The target is a protein containing an AAA+ lid domain, from a bony vertebrate, and the binder is a nanobody.

Target sequence: MGQREQILKLILENESVDHSVNLVDVSRETDGFSGSDLREMCRDAALLCVRDFVHAQNDSPTEDFIRPIHQSDLQKAVGKMKKSKMAGGHGGLLHAALD

Starting nanobody: QVQLVESGGGVVQPGRSLRLSCAASGSISSIYRMGWYRQAPGKQRELVASINTGTGRTNYADSVKGRFTISRDNSKNTMYLQMNSLKPEDTAVYYCYAQAIIFLGIFRAKAKLYWGQGTQVTVSS

A model of the two together, with the target as the first chain:
């Protein structure tokens, strides 16, 4: 539990993260997650920020920074990872790819 | 790095058509939007048309709607601007642009903007 919190802090150390993010809560919700699971989860959360930026309607070509990761991004990524793990290994992976 | 090369500009009479091309090379997989700006002498640069490379959604300036069409070919490395019913007020240097996502760390990202050198379009009698 505390170990997962420390892993999350290390993964996100150099990333743009909103100050309201509570990694204790995230670690509590990720029981049984490996370090690689936590890295993939954080990657998925960061990609939501990129997706939001890319899909935003904006006519003007500007150079902007992508918004920081928020708690909701991490919560969605936790949910996605839990869903993948409960789908059960290899058979579920094939059906998820049809998404 | 993304490189953009425009072609297809020229001198034409009013009512005629031109097709501009913009070839992209380099790190093109991170491009999420491409488009055209134009700048007439003494005027500010203005958006003409854009296309989202993922969704295919297009956007046009009001002054060109119904006359200009932006598209990409099936290779997705070249963007086109078909310009029909050209008017003297369309006279400008036309610039291709691309917006791409670049990563500054493992996950941290920003948008970067690339411009072509421009191609002259002149519509006159």
């Amino acid at each position: 539990m505390g170990q997962r919190e420390q892993i999350l802090k290390l993964i996100l150390e150099n990333e743009s993260v909103d100050h309201s993010v509570n990694l204790v809560d995230v670690s509590r919700e990720t029981d049984g997650f490996s370090g690689s699971d936590l890295r993939e989860m954080c990657r998925d959360a960061a990609l939501l920020c990129v997706r939001d930026f890319v899909h935003a309607q904006n006519d003007s070509p500007t150079e902007d920074f992508i918004r920081p990761i928020h708690q909701s991004d991490l919560q969605k990524a936790v949910g996605k990872m839990k869903k993948s793990k409960m789908a059960g290994g290899h058979g579920g992976l094939l059906h998820a790819a049809l998404d | 790095q993304v490189q953009l090369v425009e072609s297809g500009g020229g001198v034409v009479q009013p009512g005629r058509s031109l097709r501009l091309s913009c070839a992209a090379s380099g790190s093109i997989s991170s491009i999420y939007r491409m488009g055209w700006y134009r700048q007439a002498p003494g005027k500010q640069r203005e958006l003409v048309a854009s296309i989202n490379t993922g969704t295919g959604r297009t956007n046009y300036a009001d002054s060109v709607k119904g006359r200009f069409t932006i598209s990409r070919d099936n290779s997705k490395n070249t963007m086109y601007l078909q310009m029909n019913s050209l008017k003297p007020e369309d006279t400008a240097v036309y610039y291709c642009y691309a917006q791409a996502i670049i990563f500054l760390g493992i996950f941290r990202a920003k948008a970067k903007l690339y411009w072509g050198q421009g191609t002259q379009v002149t519509v006159s009698s």

The site combines helical residues, including Arg43, Val50 and Phe53, with loops around Glu15 and from Asn58 to Ile66. Numbering is sequential along each chain, not by an antibody scheme. All structures and outcomes here come from computation, not measurement. Each trial mutates the best design so far and is compared with it, and only beneficial trials are carried forward.

Problem 1. What does p.Ala109Trp do in the binder's CDR3?

Solution. It is predicted to be deleterious. Ala109 shares a backbone hydrogen bond with target Ile66, whereas the variant has no reliable pose. Such close backbone pairing may leave little room for an indole.

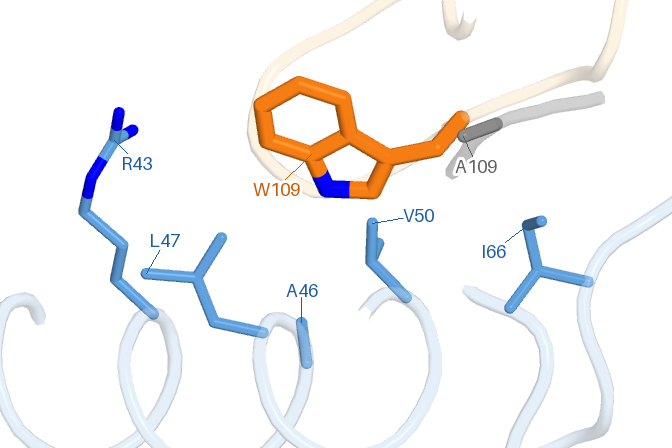
Close-up of p.Ala109Trp with target Arg43, Val50 and Ile66, the old side chain gray, the new one orange and the target blue. In every panel, a dashed line is a polar contact in that particular model; the text counts only contacts that most of the models share.

Problem 2. How does p.Leu104Asn in CDR3 fare?

Solution. The predicted effect is deleterious. Leucine rests against target Phe65, and with asparagine the binder cannot be placed confidently. A polar amide is probably a poor partner for that ring.

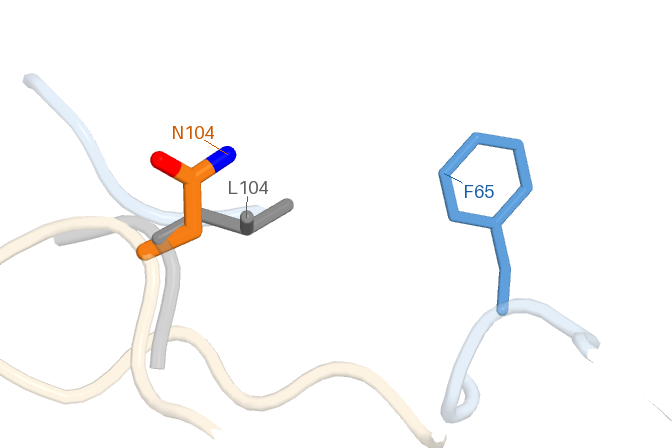
Mutation p.Leu104Asn with target Phe65.

Problem 3. What happens with p.Tyr32Glu in CDR1 plus p.Tyr97Trp and p.Lys110Tyr in CDR3?

Solution. Together they are predicted to be neutral. Glu32 keeps target Val54 but loses Phe53, and Trp97 still meets Pro61. Tyr110 retains Phe65, adding contact with Asp64 and a hydrogen bond to Glu63. Gains and losses may cancel.

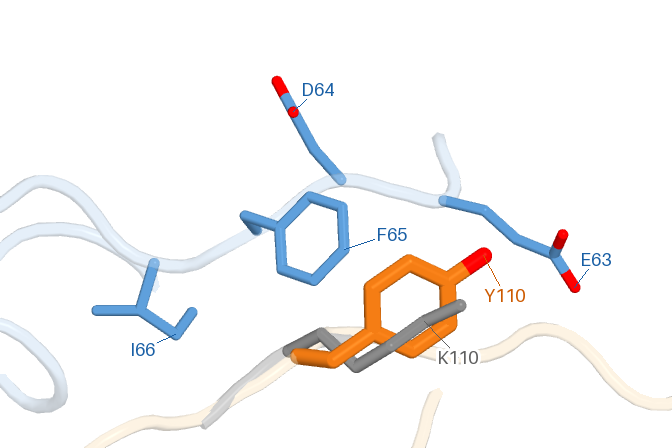
Mutation p.Lys110Tyr with target Glu63, Asp64, Phe65 and Ile66.

Problem 4. What follows from p.Leu113Gly in CDR3?

Solution. The prediction is deleterious. Leucine lies against target Pro61 and Glu63, and its backbone hydrogen-bonds to Glu63. Glycine gives no dependable pose, perhaps because it removes the packing and loosens the backbone.

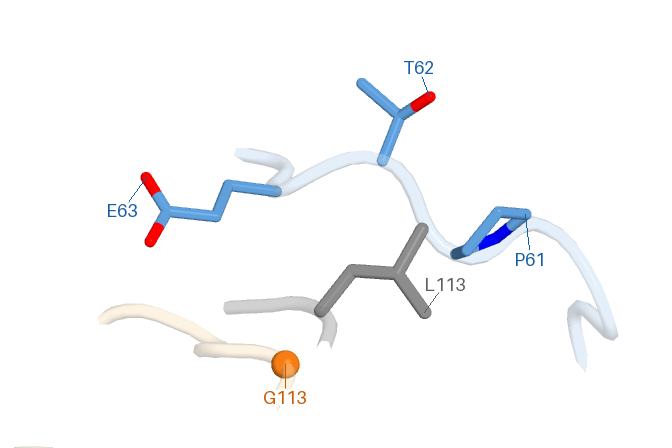
Mutation p.Leu113Gly with target Pro61, Thr62 and Glu63.

Problem 5. How does the CDR3 mutation p.Phe103Trp compare?

Solution. It is predicted to be beneficial and is kept. Phenylalanine has no consistent contact, but tryptophan covers target Arg43, Ala46, Leu47 and Val50, its larger ring apparently reaching this mostly nonpolar helix face. Binder Ile106 also gains a backbone hydrogen bond to target Arg43, while binder Ile101 leaves target Phe53.

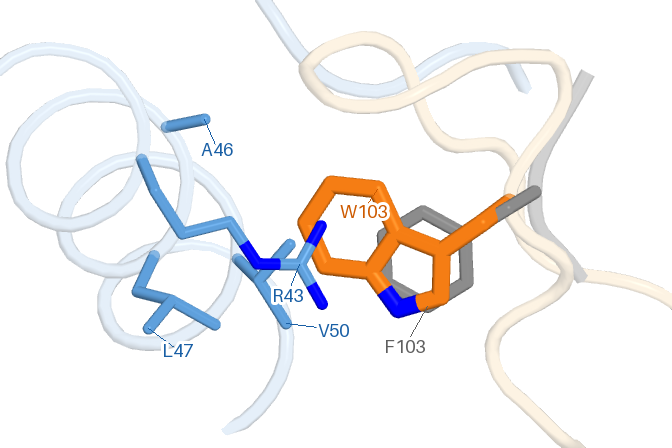
Mutation p.Phe103Trp with target Arg43, Ala46, Leu47 and Val50.

Problem 6. What is the effect of p.Ala111Pro in CDR3?

Solution. A deleterious effect is predicted. Alanine touches target Phe53 and pairs its backbone with that of Asp64. Proline lacks an amide hydrogen and restricts the backbone, which could explain why no convincing pose remains.

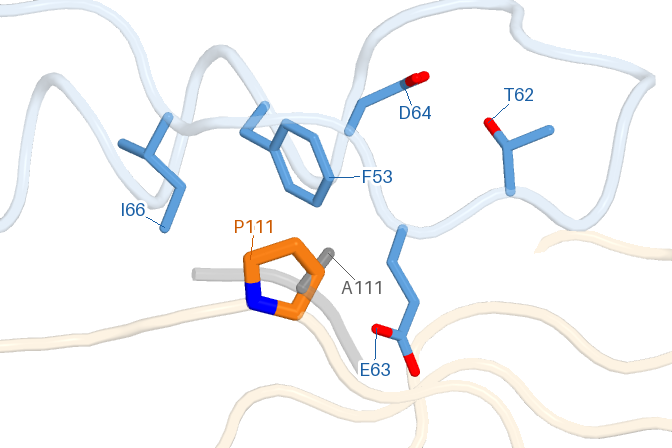
Mutation p.Ala111Pro with target Phe53, Asp64 and Ile66.

Problem 7. What do p.Gln99Ser, p.Phe107Arg and p.Ala109Phe do together in CDR3?

Solution. They are predicted to be strongly deleterious, leaving no reliable pose. Beforehand, Gln99 contacts target Pro61 and Thr62, Phe107 sits against Ile11, Glu15, Cys42 and Arg43, and Ala109 meets Ile66. Added charge at 107 and bulk at 109 are both plausible causes.

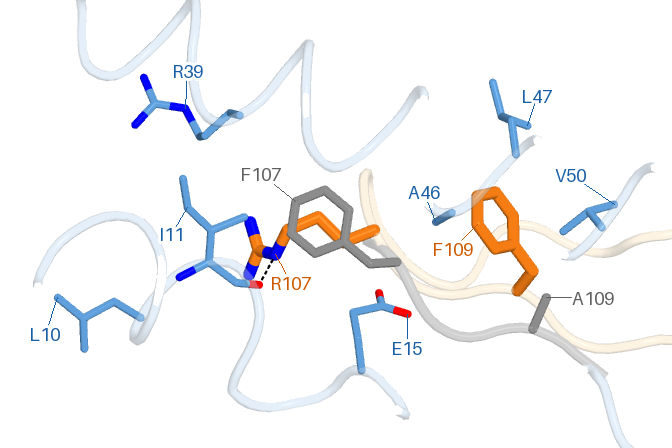
Mutations p.Phe107Arg and p.Ala109Phe with target Ile11, Glu15, Arg39 and Val50.

Problem 8. How does p.Ala109Leu fare?

Solution. The predicted result is strongly deleterious. Alanine both touches target Ile66 and hydrogen-bonds to its backbone, while leucine yields no trustworthy pose. Crowding would fit all three larger residues tried here, though size alone does not explain the severity.

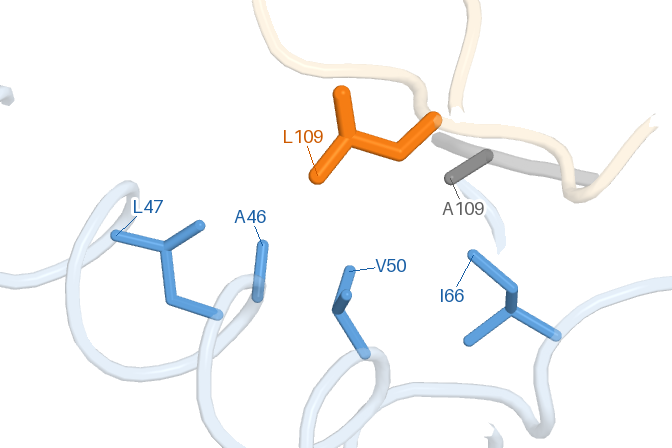
Mutation p.Ala109Leu with target Ala46, Leu47, Val50 and Ile66.

Problem 9. What does p.Trp103Arg do?

Solution. It is predicted to be deleterious. Where tryptophan spans the target helix from Arg43 to Val50, arginine only grazes Leu47, and binder Ile106 loses its hydrogen bond to target Arg43. The patch seems to need a broad ring rather than length alone.

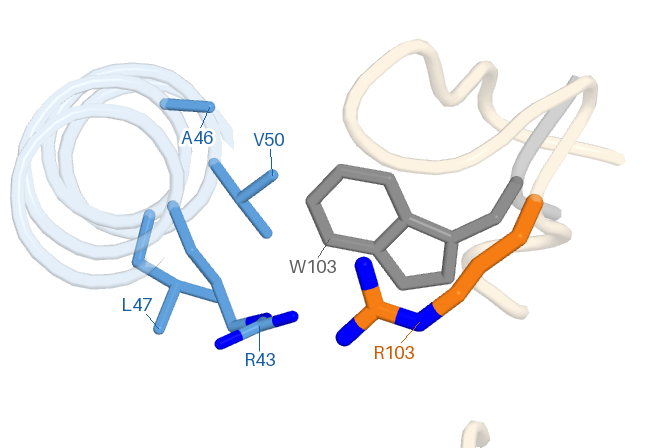
Mutation p.Trp103Arg with target Arg43, Ala46, Leu47 and Val50.

Problem 10. What comes of p.Lys112His in CDR3?

Solution. The prediction is neutral. Lysine only brushes target Glu63, while histidine lies against it and forms a hydrogen bond. The new bond may merely replace bonds to water.

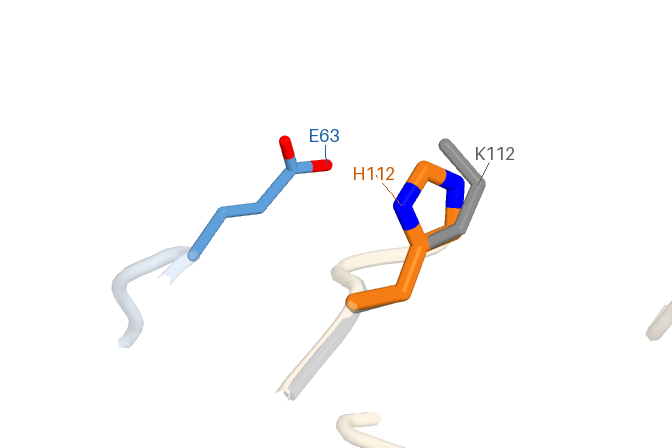
Mutation p.Lys112His with target Glu63.

Problem 11. How does p.Gln99Asn compare?

Solution. It is predicted to be beneficial and is carried forward. The shorter amide keeps the hydrogen bond to the backbone of target Thr62 but here loses contact with Pro61. The contacts do not explain the gain.

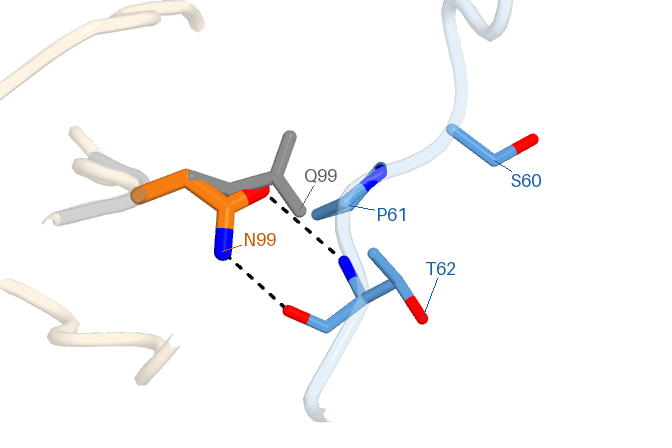
Mutation p.Gln99Asn with target Ser60, Pro61 and Thr62.

Problem 12. What happens when p.Tyr97Val, p.Phe107Asp and p.Lys112His are combined?

Solution. A strongly deleterious effect is predicted, with no confident placement. Beforehand, Tyr97 covers target Pro61, Phe107 occupies the patch around Ile11 and Cys42, and Lys112 skims Thr62 and Glu63. Histidine alone was neutral earlier, so suspicion falls on the two lost rings, especially with aspartate introduced near target Glu15.

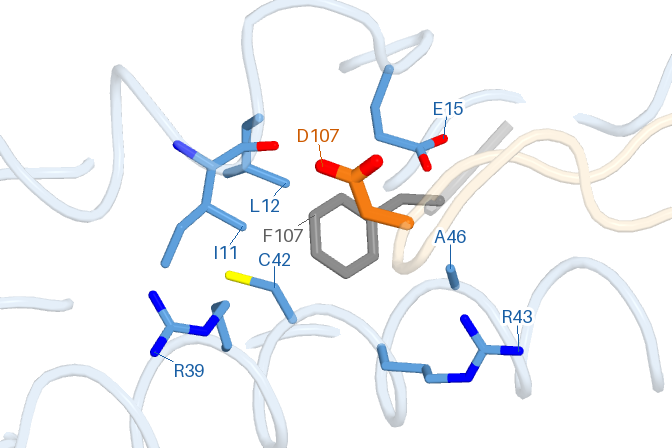
Mutation p.Phe107Asp with target Ile11, Glu15, Cys42 and Arg43.

Problem 13. What does p.Ile106Pro do in CDR3?

Solution. The mutation is predicted to be beneficial and is retained. Proline preserves the backbone hydrogen bond to target Arg43, while binder Phe107 loses contact with target Ala46. No contact is gained, but proline may stiffen the loop in a suitable shape.

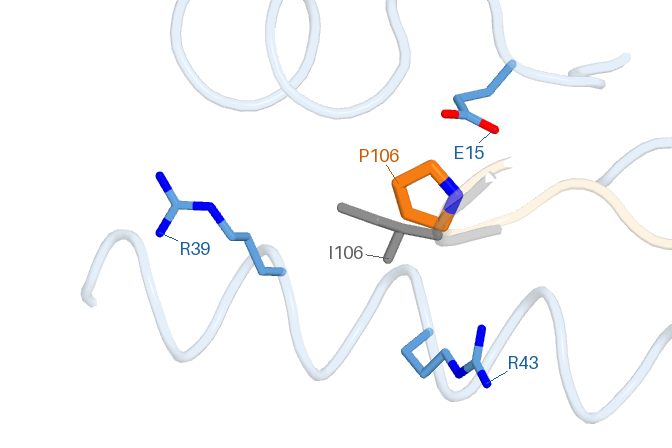
Mutation p.Ile106Pro with target Glu15, Arg39 and Arg43.

Problem 14. How do p.Gly105Met, p.Arg108Leu and p.Leu113Gln fare together in CDR3?

Solution. They are predicted to be strongly deleterious. Like glycine, Met105 hardly touches the target. Leu108 keeps its backbone bond to target Glu15 but loses arginine's contacts with Asn14 and Ser16, and Gln113 lets go of Pro61 and Glu63. Binder Tyr97, Asn99 and Leu104 also lose contacts, which gains at Ile101 and Phe107 apparently cannot offset. No single mutation can be blamed.

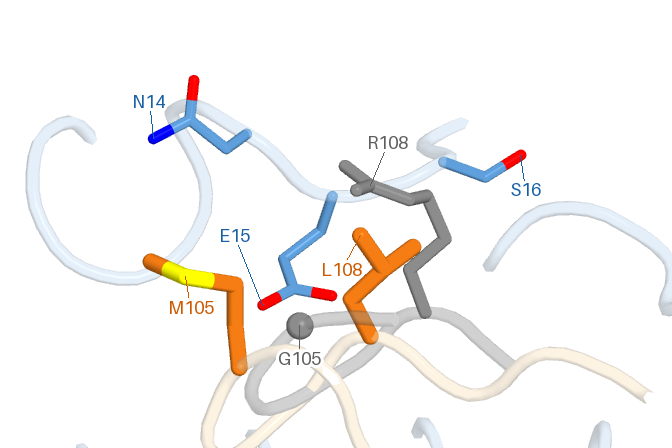
Mutations p.Arg108Leu and p.Gly105Met with target Asn14, Glu15 and Ser16.

Problem 15. What is the effect of p.Arg33Asn in CDR1?

Solution. It is predicted to be neutral. Arginine only skims the target loop from Asn58 to Pro61, and asparagine just brushes Asp59, so there is probably little to lose.

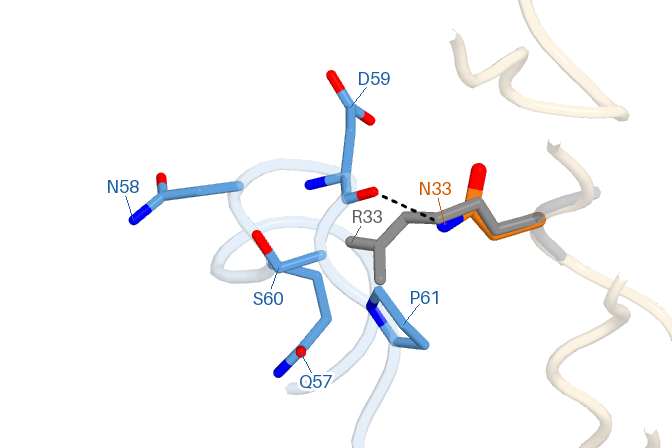
Mutation p.Arg33Asn with the target loop from Gln57 to Pro61.

Problem 16. What results from p.Tyr32Phe in CDR1, p.Asn52Ala in CDR2 and p.Leu113Val in CDR3?

Solution. The set is predicted to be beneficial, and all three are kept. Phe32 stays against target Phe53 and Val54, and Ala52 gives up a marginal contact with Val54. Val113 retains leucine's contacts and adds Thr62. Its branched side chain may suit an extended backbone, but the credit cannot be divided.

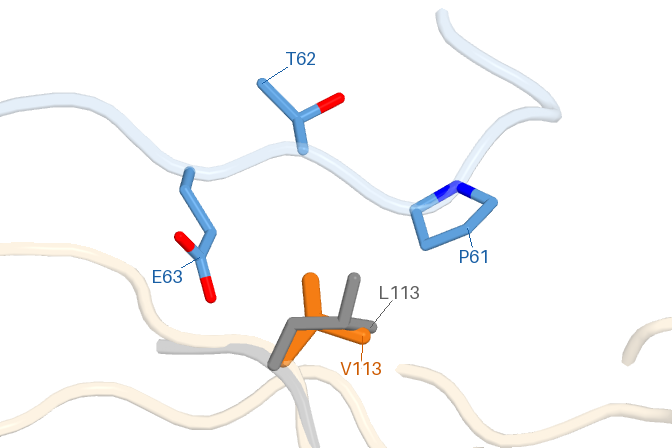
Mutation p.Leu113Val with target Pro61, Thr62 and Glu63.

Problem 17. How does p.Ile101Asp in CDR3 fare?

Solution. The prediction is strongly deleterious. Isoleucine rests on target Val50, and aspartate leaves no credible pose. Burying a carboxylate against this nonpolar surface is probably costly.

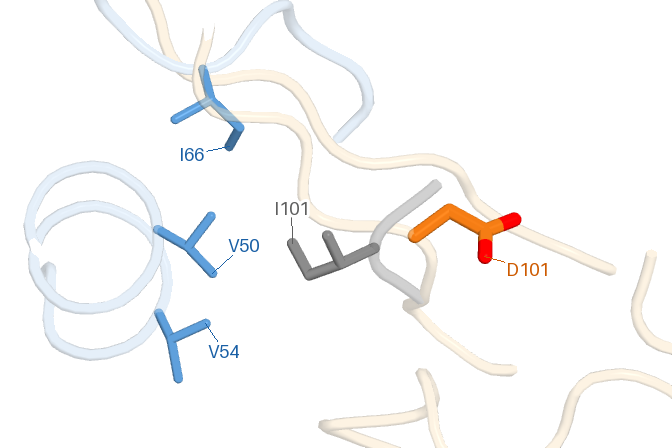
Mutation p.Ile101Asp, laid onto the earlier design's pose, with target Val50, Val54 and Ile66.

The best design overall comes from trial 16 and carries p.Tyr32Phe, p.Asn52Ala, p.Gln99Asn, p.Phe103Trp, p.Ile106Pro and p.Leu113Val. It is predicted to be far better than the start, with a confidently modelled interface.

Final nanobody: QVQLVESGGGVVQPGRSLRLSCAASGSISSIFRMGWYRQAPGKQRELVASIATGTGRTNYADSVKGRFTISRDNSKNTMYLQMNSLKPEDTAVYYCYANAIIWLGPFRAKAKVYWGQGTQVTVSS

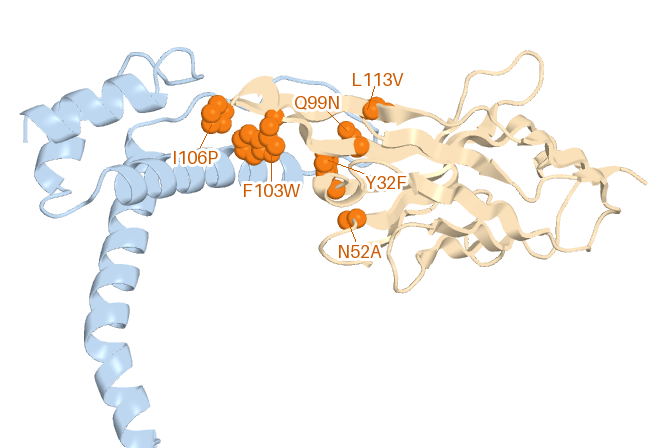
The final complex, with the target pale blue, the binder pale orange and the side chains that differ from the start as orange spheres.

For this target, the predictions favor a CDR3 that combines nonpolar packing with backbone hydrogen bonds. On the helices, they favor binder Trp103 across target Arg43 to Val50, Ile101 on Val50, and probably an aromatic residue at 107 near Ile11 and Cys42, though that position was only changed alongside others. Proline suits binder position 106, whose backbone bonds to target Arg43.

Along the target's Pro61 to Ile66 loop, they favor binder Asn99 at Thr62, Leu104 on Phe65, small alanines at 109 and 111, and valine or leucine at 113. Binder positions 33 and 112 appear more tolerant. The predictions argue against bulk at 109, proline at 111, glycine at 113, and polar or charged replacements for the nonpolar side chains at 101, 103, 104 and probably 107.